# Fitting a nanobody to a DUF4102 domain

How can a binder satisfy exposed backbone, nonpolar side chains and charges of both signs within one small patch? The DUF4102 domain-containing protein from Gammaproteobacteria poses this problem at a site where β-strands, loops and a helix meet. Covering its nonpolar surface releases water, but polar groups buried along the way need new partners.

Target sequence: MSGTYTLKADPLKHRDEDTGYRIGWKYKYKFERGALDGEMTYGEARKKAAELQAKEPEKVFFPEIIRE

Starting nanobody sequence: EVQLVESGGGLVQPGGSLRLSCAASGFIFDIYSMSWVRQAPGKGLEWIGRITFSGTTDYNPSLKSLVTISRDNSKNTLYLQMNSLRAEDTATYYCARNTGSVISSRDSLHGLDYWGQGTTVTVSS

A model of the two together, with the target as the first chain:
């Protein structure tokens, strides 16, 4: 089996080295959202979001792409 | 749980310099932007500046020549260096954590969720 078509990035998936991300957040049970300052890679944002999630359970943290 | 404790305030002569510290605990300090705010006696709150987690700073234009904000993420500590102090710089100085809330993006003071108790600086002969 020599199928290698998976060498290309899946356009619906983010790679850990992709740049231009920040950590977004929203409250679980009230209408308020935001983002933490700074730009990082997707991988950095993903790992930090998980760490934040454990410390601040009233919010949901997630990587988000920075828009102009 | 989240605690911010300012220190380093006191009496200083006009023209003097002072460095304030803010010790942070109970949260992941190195991923949050932080701000300094002051309140002169009988006056409203005045935003001084902000520093991002990576060290990029943004200052109130009227104070930019007087202040420098820095941080040491290994010590969970925020700093405010003030130089060439004047009598009008007499105030209580607060550190505060930035939330990044989109509701408060236009107002530097509304995006601050946890505040220290403040440290008082008096500039007098």

All structures and binding effects here are predicted by computation, and none is an experimental observation. Residues are numbered sequentially along each chain, without an antibody numbering scheme. Each mutant is made from, and compared with, the best design so far, called the incumbent. Swaps are always in the binder and fall within its recognition loops, CDR1, CDR2 and CDR3.

## The helix and its neighbouring loops

The first mutant combines Y32F in CDR1, F53Y in CDR2 and R97L in CDR3, and predicted binding is reduced. In the incumbent, binder Y32 lies against target L36 and L52 and hydrogen bonds to target E56. Binder R97 forms a salt bridge with the same glutamate, despite the like charge of target K59 nearby, and binder F53 covers target G38 and M40.

The mutant cannot be placed reliably on the target. Removing both the hydroxyl and the positive charge that serve E56 is a plausible cause, although the swaps cannot be judged separately.

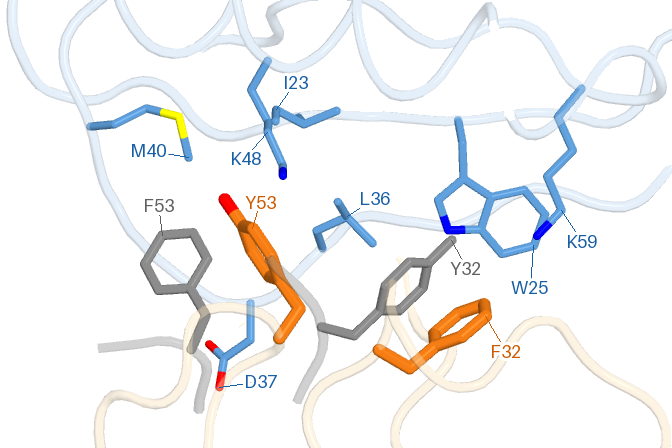
F53Y and Y32F, with old side chains gray and new ones orange, appear among blue target residues including L36, D37 and M40. Dashes in these pictures mark polar contacts in a single prediction; the text counts only contacts that most of the models share.

With I28F alone, computed binding goes down. This CDR1 isoleucine rests on the target helix at E51, L52 and K55, whose side chains all offer hydrocarbon surface even where their tips are charged. The mutant's binding geometry is uncertain, but a broad, rigid ring may fit that surface less well than isoleucine.

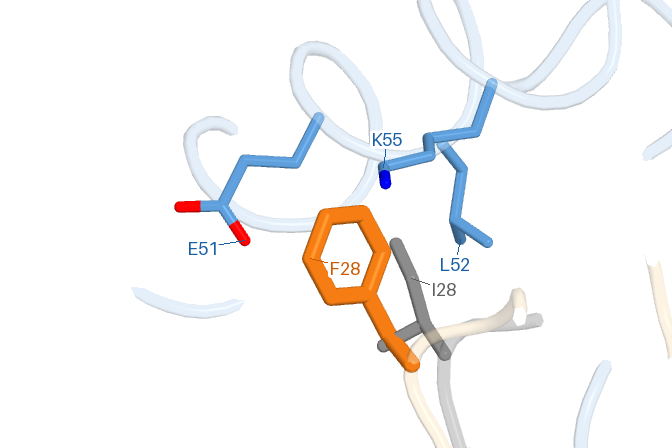
I28F is shown beside target E51, L52 and K55.

The CDR2 swap F53K leaves predicted binding essentially unchanged. The ring's contacts with target G38 and M40 give way to lysine lying against target D37, with no salt bridge evident. An aromatic group therefore seems dispensable here. The starting design remains the incumbent.

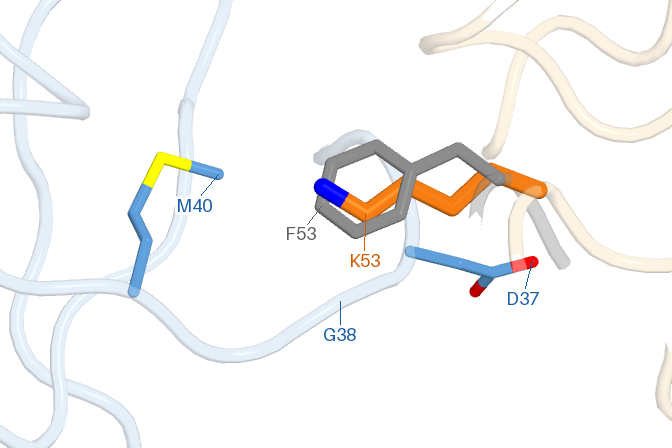
F53K is shown with target D37, G38 and M40.

## The strand edge and the adjoining nonpolar surface

G100T, in CDR3, is predicted to be harmful. Binder G100 makes a main-chain hydrogen bond with the backbone of target A35, in a strand. Threonine keeps the necessary backbone groups, yet the mutant finds no dependable placement. Its branched side chain may crowd the strand or resist a conformation that glycine adopts easily.

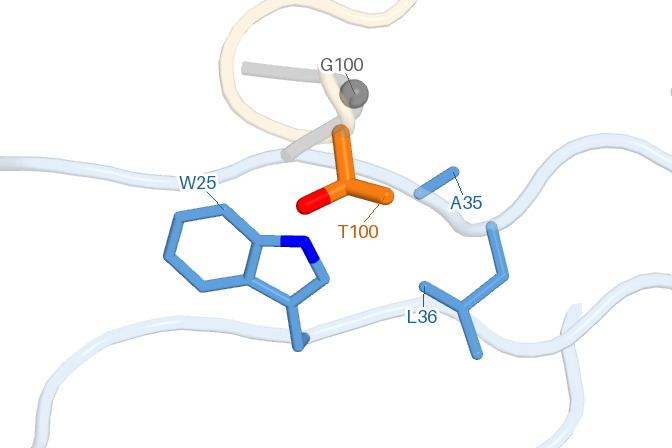
G100T appears near target W25, A35 and L36.

Further along CDR3, I103G is predicted to be harmless, but brings no clear gain and is not kept. Isoleucine leans on target E32, whereas glycine makes no lasting contact. The salt bridge between binder D30 and target K48 also disappears, which suggests that neither interaction contributes much in this setting.

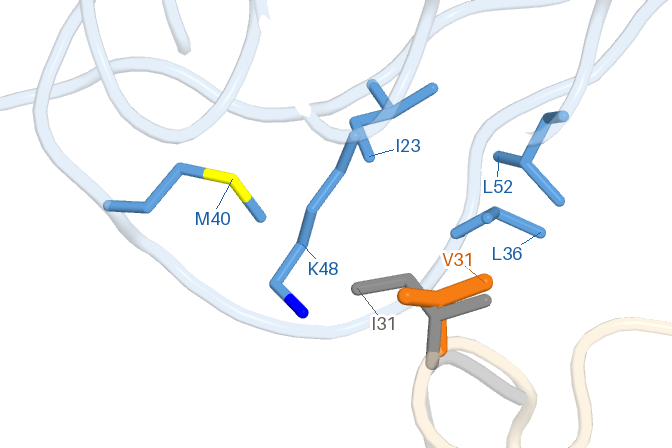
I103G is drawn beside target F31 and E32.

When I31V in CDR1 joins R97Y and T99I in CDR3, the modelled interface deteriorates. Binder I31 normally nestles among target L36, K48 and L52, and binder T99 has a backbone hydrogen bond to target W25. No trustworthy complex emerges to show the new contacts. Tyrosine cannot reproduce the salt bridge from binder R97 to target E56, making that swap a reasonable suspect without clearing the others.

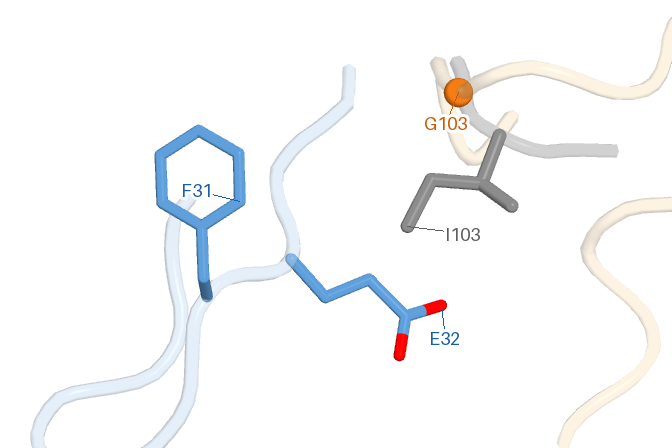
I31V is shown among target I23, L36, M40, K48 and L52.

Introducing G100P reduces predicted binding. Proline restricts the backbone and lacks an amide hydrogen, either of which could disturb glycine's pairing with target A35. The mutant's position is unresolved, but the threonine and proline results together suggest that this part of CDR3 needs glycine's small size or flexibility.

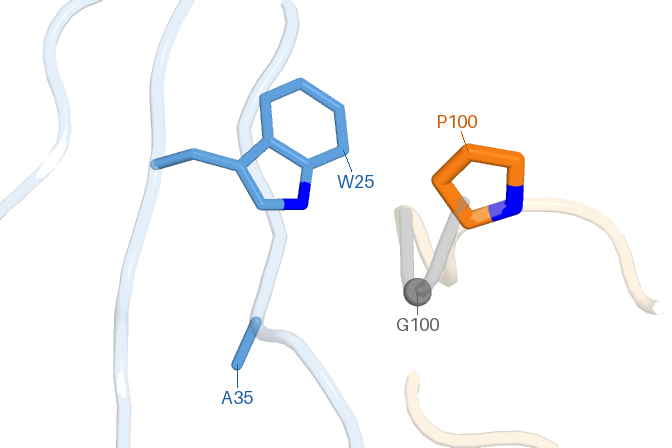
G100P appears with target W25 and A35.

For the combination I28L, I31F and T99Y, computed binding falls. The swaps reshape both CDR1 isoleucines that meet the target helix and put a large ring at the position bonded to target W25. Crowding is a possible explanation, although there is no reliable mutant structure in which to check it.

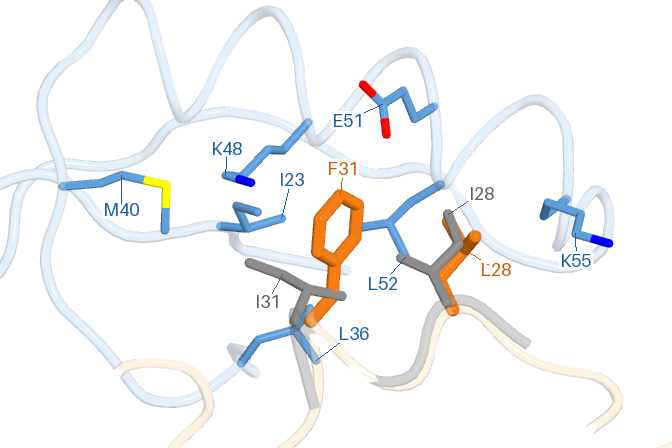
I31F and I28L are shown with target residues including L36, K48, E51, L52 and K55.

I31V and T99I return, now alongside I103E, and predicted binding is improved. This mutant becomes the incumbent. Binder V31 still meets target K48 and L52 but no longer reaches L36. Binder I99 retains the backbone hydrogen bond to target W25 and adds nonpolar contact with it. Position 103 turns from target E32 to R33, where the new glutamate supplies packing, backbone pairing and a salt bridge.

The intervening loop adjusts too. The backbone bond to target A35 passes from binder G100 to S101, which gives up its contact with target W25 and its hydrogen bond to E32. Binder V102 now settles against both of those residues. A better fit along the strand plausibly explains the gain. The earlier mutant with I31V and T99I both carried R97Y and lacked I103E, so the comparison cannot credit a single swap.

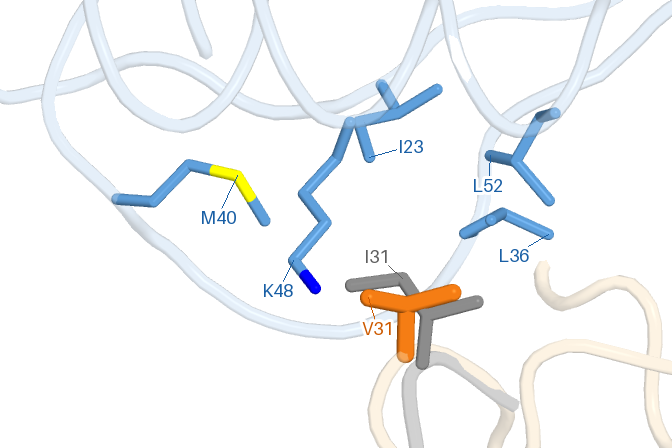
I31V is drawn with target I23, L36, M40, K48 and L52.

## CDR3 around the target tryptophan

With D30W in CDR1 and N98K and S101Q in CDR3, computed binding drops sharply. In the incumbent, binder D30 pairs with target K48, binder N98 grazes target D37, and binder S101 bonds to the backbone of target A35. The mutant has no well-defined placement. Since the D30 salt bridge was lost earlier at no evident cost, added bulk or the new positive charge may matter more than its removal.

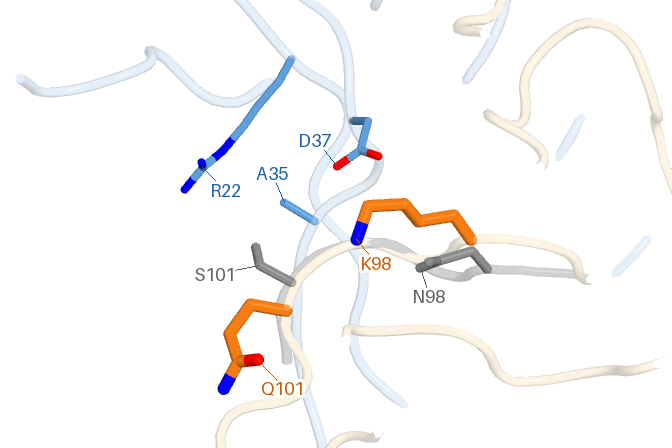
S101Q and N98K appear with target R22, A35 and D37.

V102N on its own makes the modelled interface deteriorate. Valine sits against target W25 and E32, whereas asparagine lies against target R22. Binder E103 also loses its backbone pairing and packing with target R33, and binder H110 loses a hydrogen bond to target E32. A nonpolar side chain at 102 thus appears to hold the surrounding loop in place.

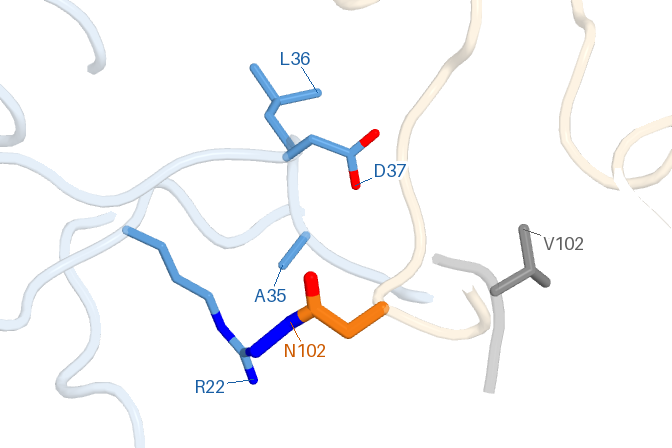
V102N is shown near target R22, A35, L36 and D37, with the old binder laid onto the new pose.

Combining G26Q and S33K in CDR1 with V102N greatly reduces predicted binding. Binder G26 has no persistent target contact, but binder S33 fits against target D37 and hydrogen bonds to it. The loss exceeds that from V102N alone, implicating one or both CDR1 swaps. No credible complex is obtained, though lysine may simply be too long for serine's place, despite a charge that complements aspartate.

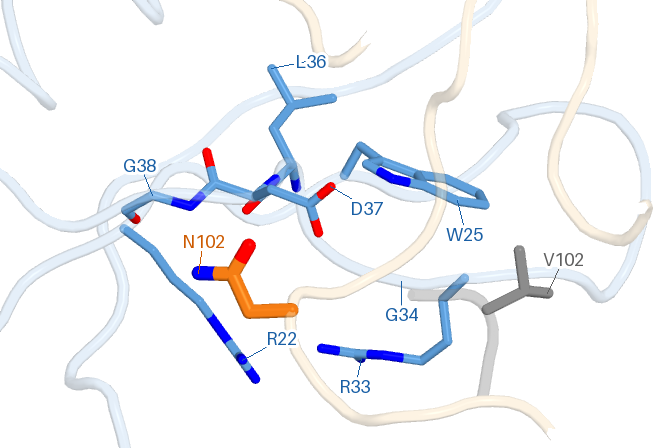
V102N is shown near target residues including W25, R33 and G34, with the mutant laid onto the earlier design's pose.

After the single swap I99L, computed binding goes up markedly, and leucine is carried forward. It preserves the backbone hydrogen bond and packing with target W25 while also reaching target K59. Elsewhere, binder T52 comes back into contact with target D37.

Leucine and isoleucine have identical atoms, but leucine branches one carbon farther from the backbone. The gain therefore probably reflects shape, with the branched end fitting better beside the tryptophan ring.

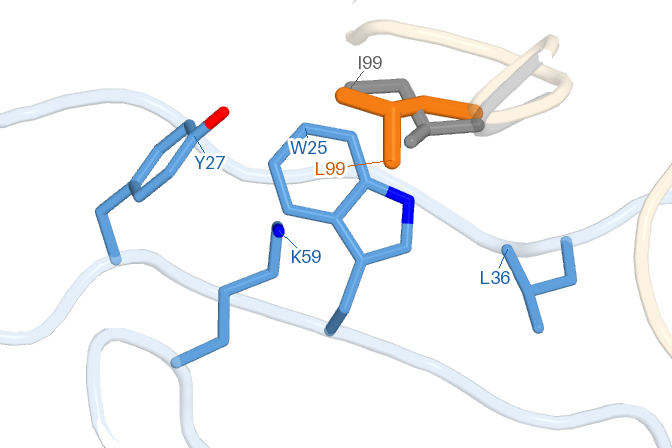
I99L appears among target W25, Y27, L36 and K59.

The mutant bearing I28A, F53N and V102I has reduced predicted binding. Binder A28 only brushes target L52 and K55, and binder V31 loses touch with L52. Where binder F53 covered target D37, G38 and M40, asparagine merely skims D37 and G38. Binder I102 keeps valine's partners, target W25 and E32. Thinner packing on the helix is a likely contributor, given that position 53 has already tolerated losing its ring.

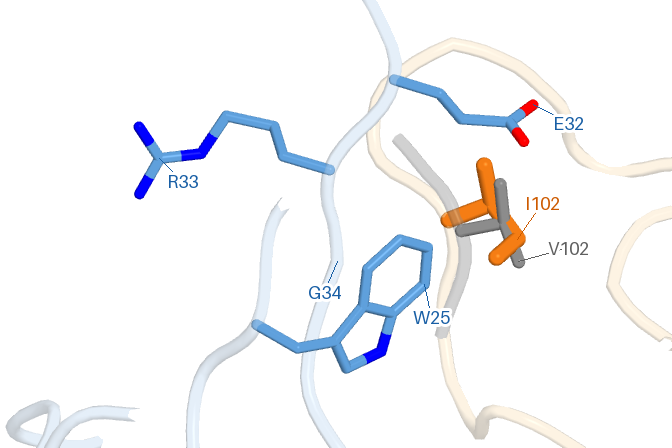
V102I is drawn with target W25, E32, R33 and G34.

## Charged residues along the strand and loop

E103D leaves computed binding about where it was, so the incumbent keeps glutamate. Although shorter by a methylene group, aspartate maintains the backbone pairing, packing and salt bridge with target R33. The long, flexible arginine can apparently accommodate either acid.

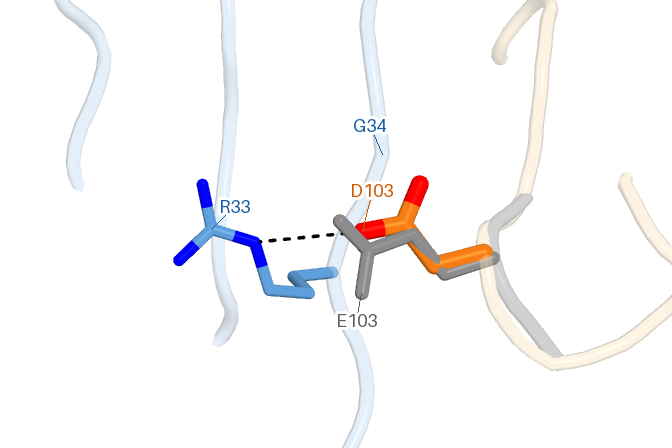
E103D appears beside target R33 and G34.

Together, S33G, N98D and V102D are predicted to be very harmful. Glycine removes the serine side chain that meets target D37. One new carboxylate falls near that same aspartate, while the other replaces the valine beside target W25 and E32. Charge repulsion and lost nonpolar contact could both contribute, but the mutant's orientation is too uncertain to confirm either.

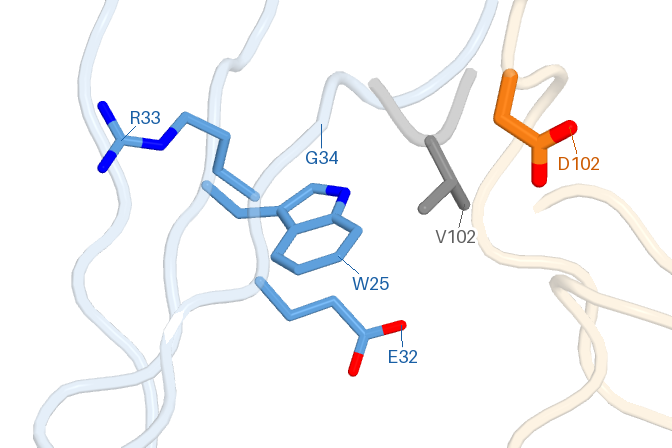
V102D is shown with target W25, E32, R33 and G34.

With F53N in CDR2 and S101Y and S108P in CDR3, the modelled interface improves, and all three swaps enter the incumbent. Binder Y101 keeps the backbone bond to target A35 and adds contact with G34, whose lack of a side chain may leave room for a ring. Binder N53 trades phenylalanine's broad coverage for a glancing touch on target D37. Position 108 has no sustained target contact before or after, although proline might stiffen the loop.

Meanwhile, binder S33 loses its packing against target D37, keeping the hydrogen bond, and binder L99 no longer reaches target K59. These mixed changes do not fully explain the gain, and no swap can claim it alone.

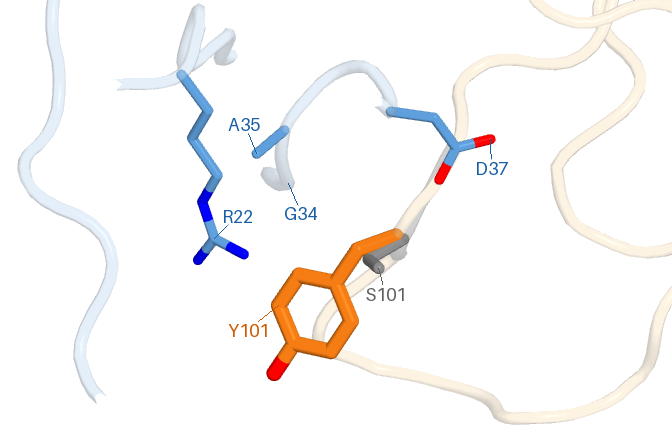
S101Y appears with target R22, G34, A35 and D37.

S33H, R50N and L99M, one in each CDR, send computed binding steeply down. In the incumbent, target D37 receives a hydrogen bond from binder S33 and a salt bridge from binder R50, while binder L99 rests on target W25. The mutant settles into no convincing arrangement. Disrupting both polar partners of D37 is a plausible cause, and methionine may also be a poor substitute for leucine's shape.

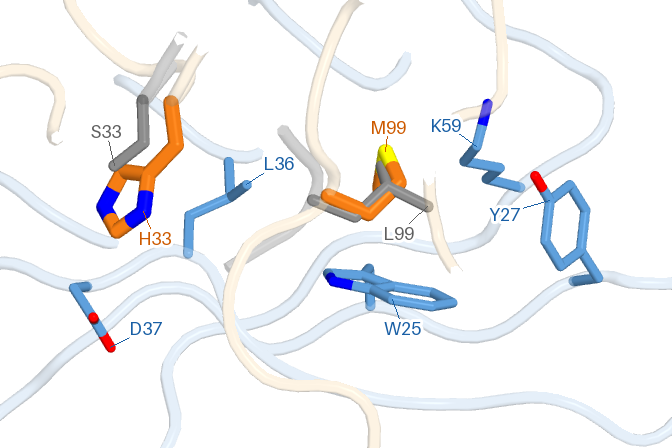
L99M and S33H are shown with target W25, Y27, L36, D37 and K59.

## The interface as a whole

The best design is the incumbent produced by F53N, S101Y and S108P. Relative to the start it carries I31V, F53N, T99L, S101Y, I103E and S108P. Its predicted binding is greatly improved, and its interface is modelled with confidence.

Final nanobody sequence: EVQLVESGGGLVQPGGSLRLSCAASGFIFDVYSMSWVRQAPGKGLEWIGRITNSGTTDYNPSLKSLVTISRDNSKNTLYLQMNSLRAEDTATYYCARNLGYVESSRDPLHGLDYWGQGTTVTVSS

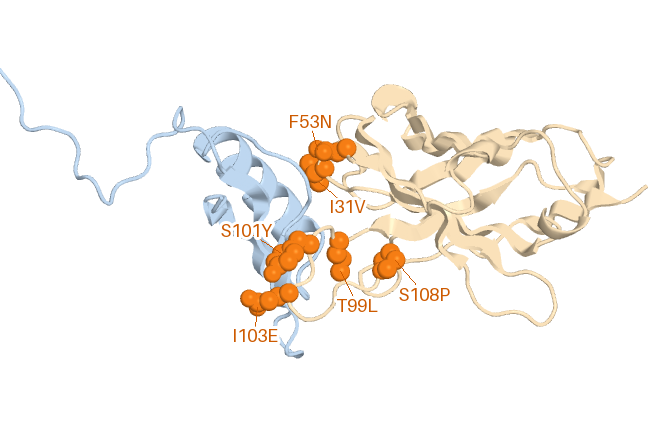
The whole final complex shows the target in pale blue and the binder in pale orange, with side chains that differ from the start as orange spheres.

The predictions favor a CDR3 that pairs its backbone with target R33 and A35 while placing aliphatic side chains against target W25. Leucine at binder position 99 and valine at 102 have the clearest support from single swaps. Glycine at 100 is preferred to threonine or proline, at least in the starting loop, and either acid suits 103. Binder Y101 and P108 are supported only as part of a combination.

On the target helix, the predictions favor moderate aliphatic side chains, with isoleucine at binder position 28 and valine or isoleucine at 31. The target's charges keep polar partners: binder Y32 and R97 serve E56, binder S33 and R50 serve D37, binder S104 and H110 serve E32, and binder D113 serves K59. None of these binder residues is tested alone. Position 53 appears comparatively tolerant.

The changes to avoid, by these predictions, are an aromatic ring at 28, a bulkier or more constrained residue at 100, and a polar or acidic side chain at 102. The combined swaps also argue against depriving target D37 or E56 of their hydrogen bonds and salt bridges.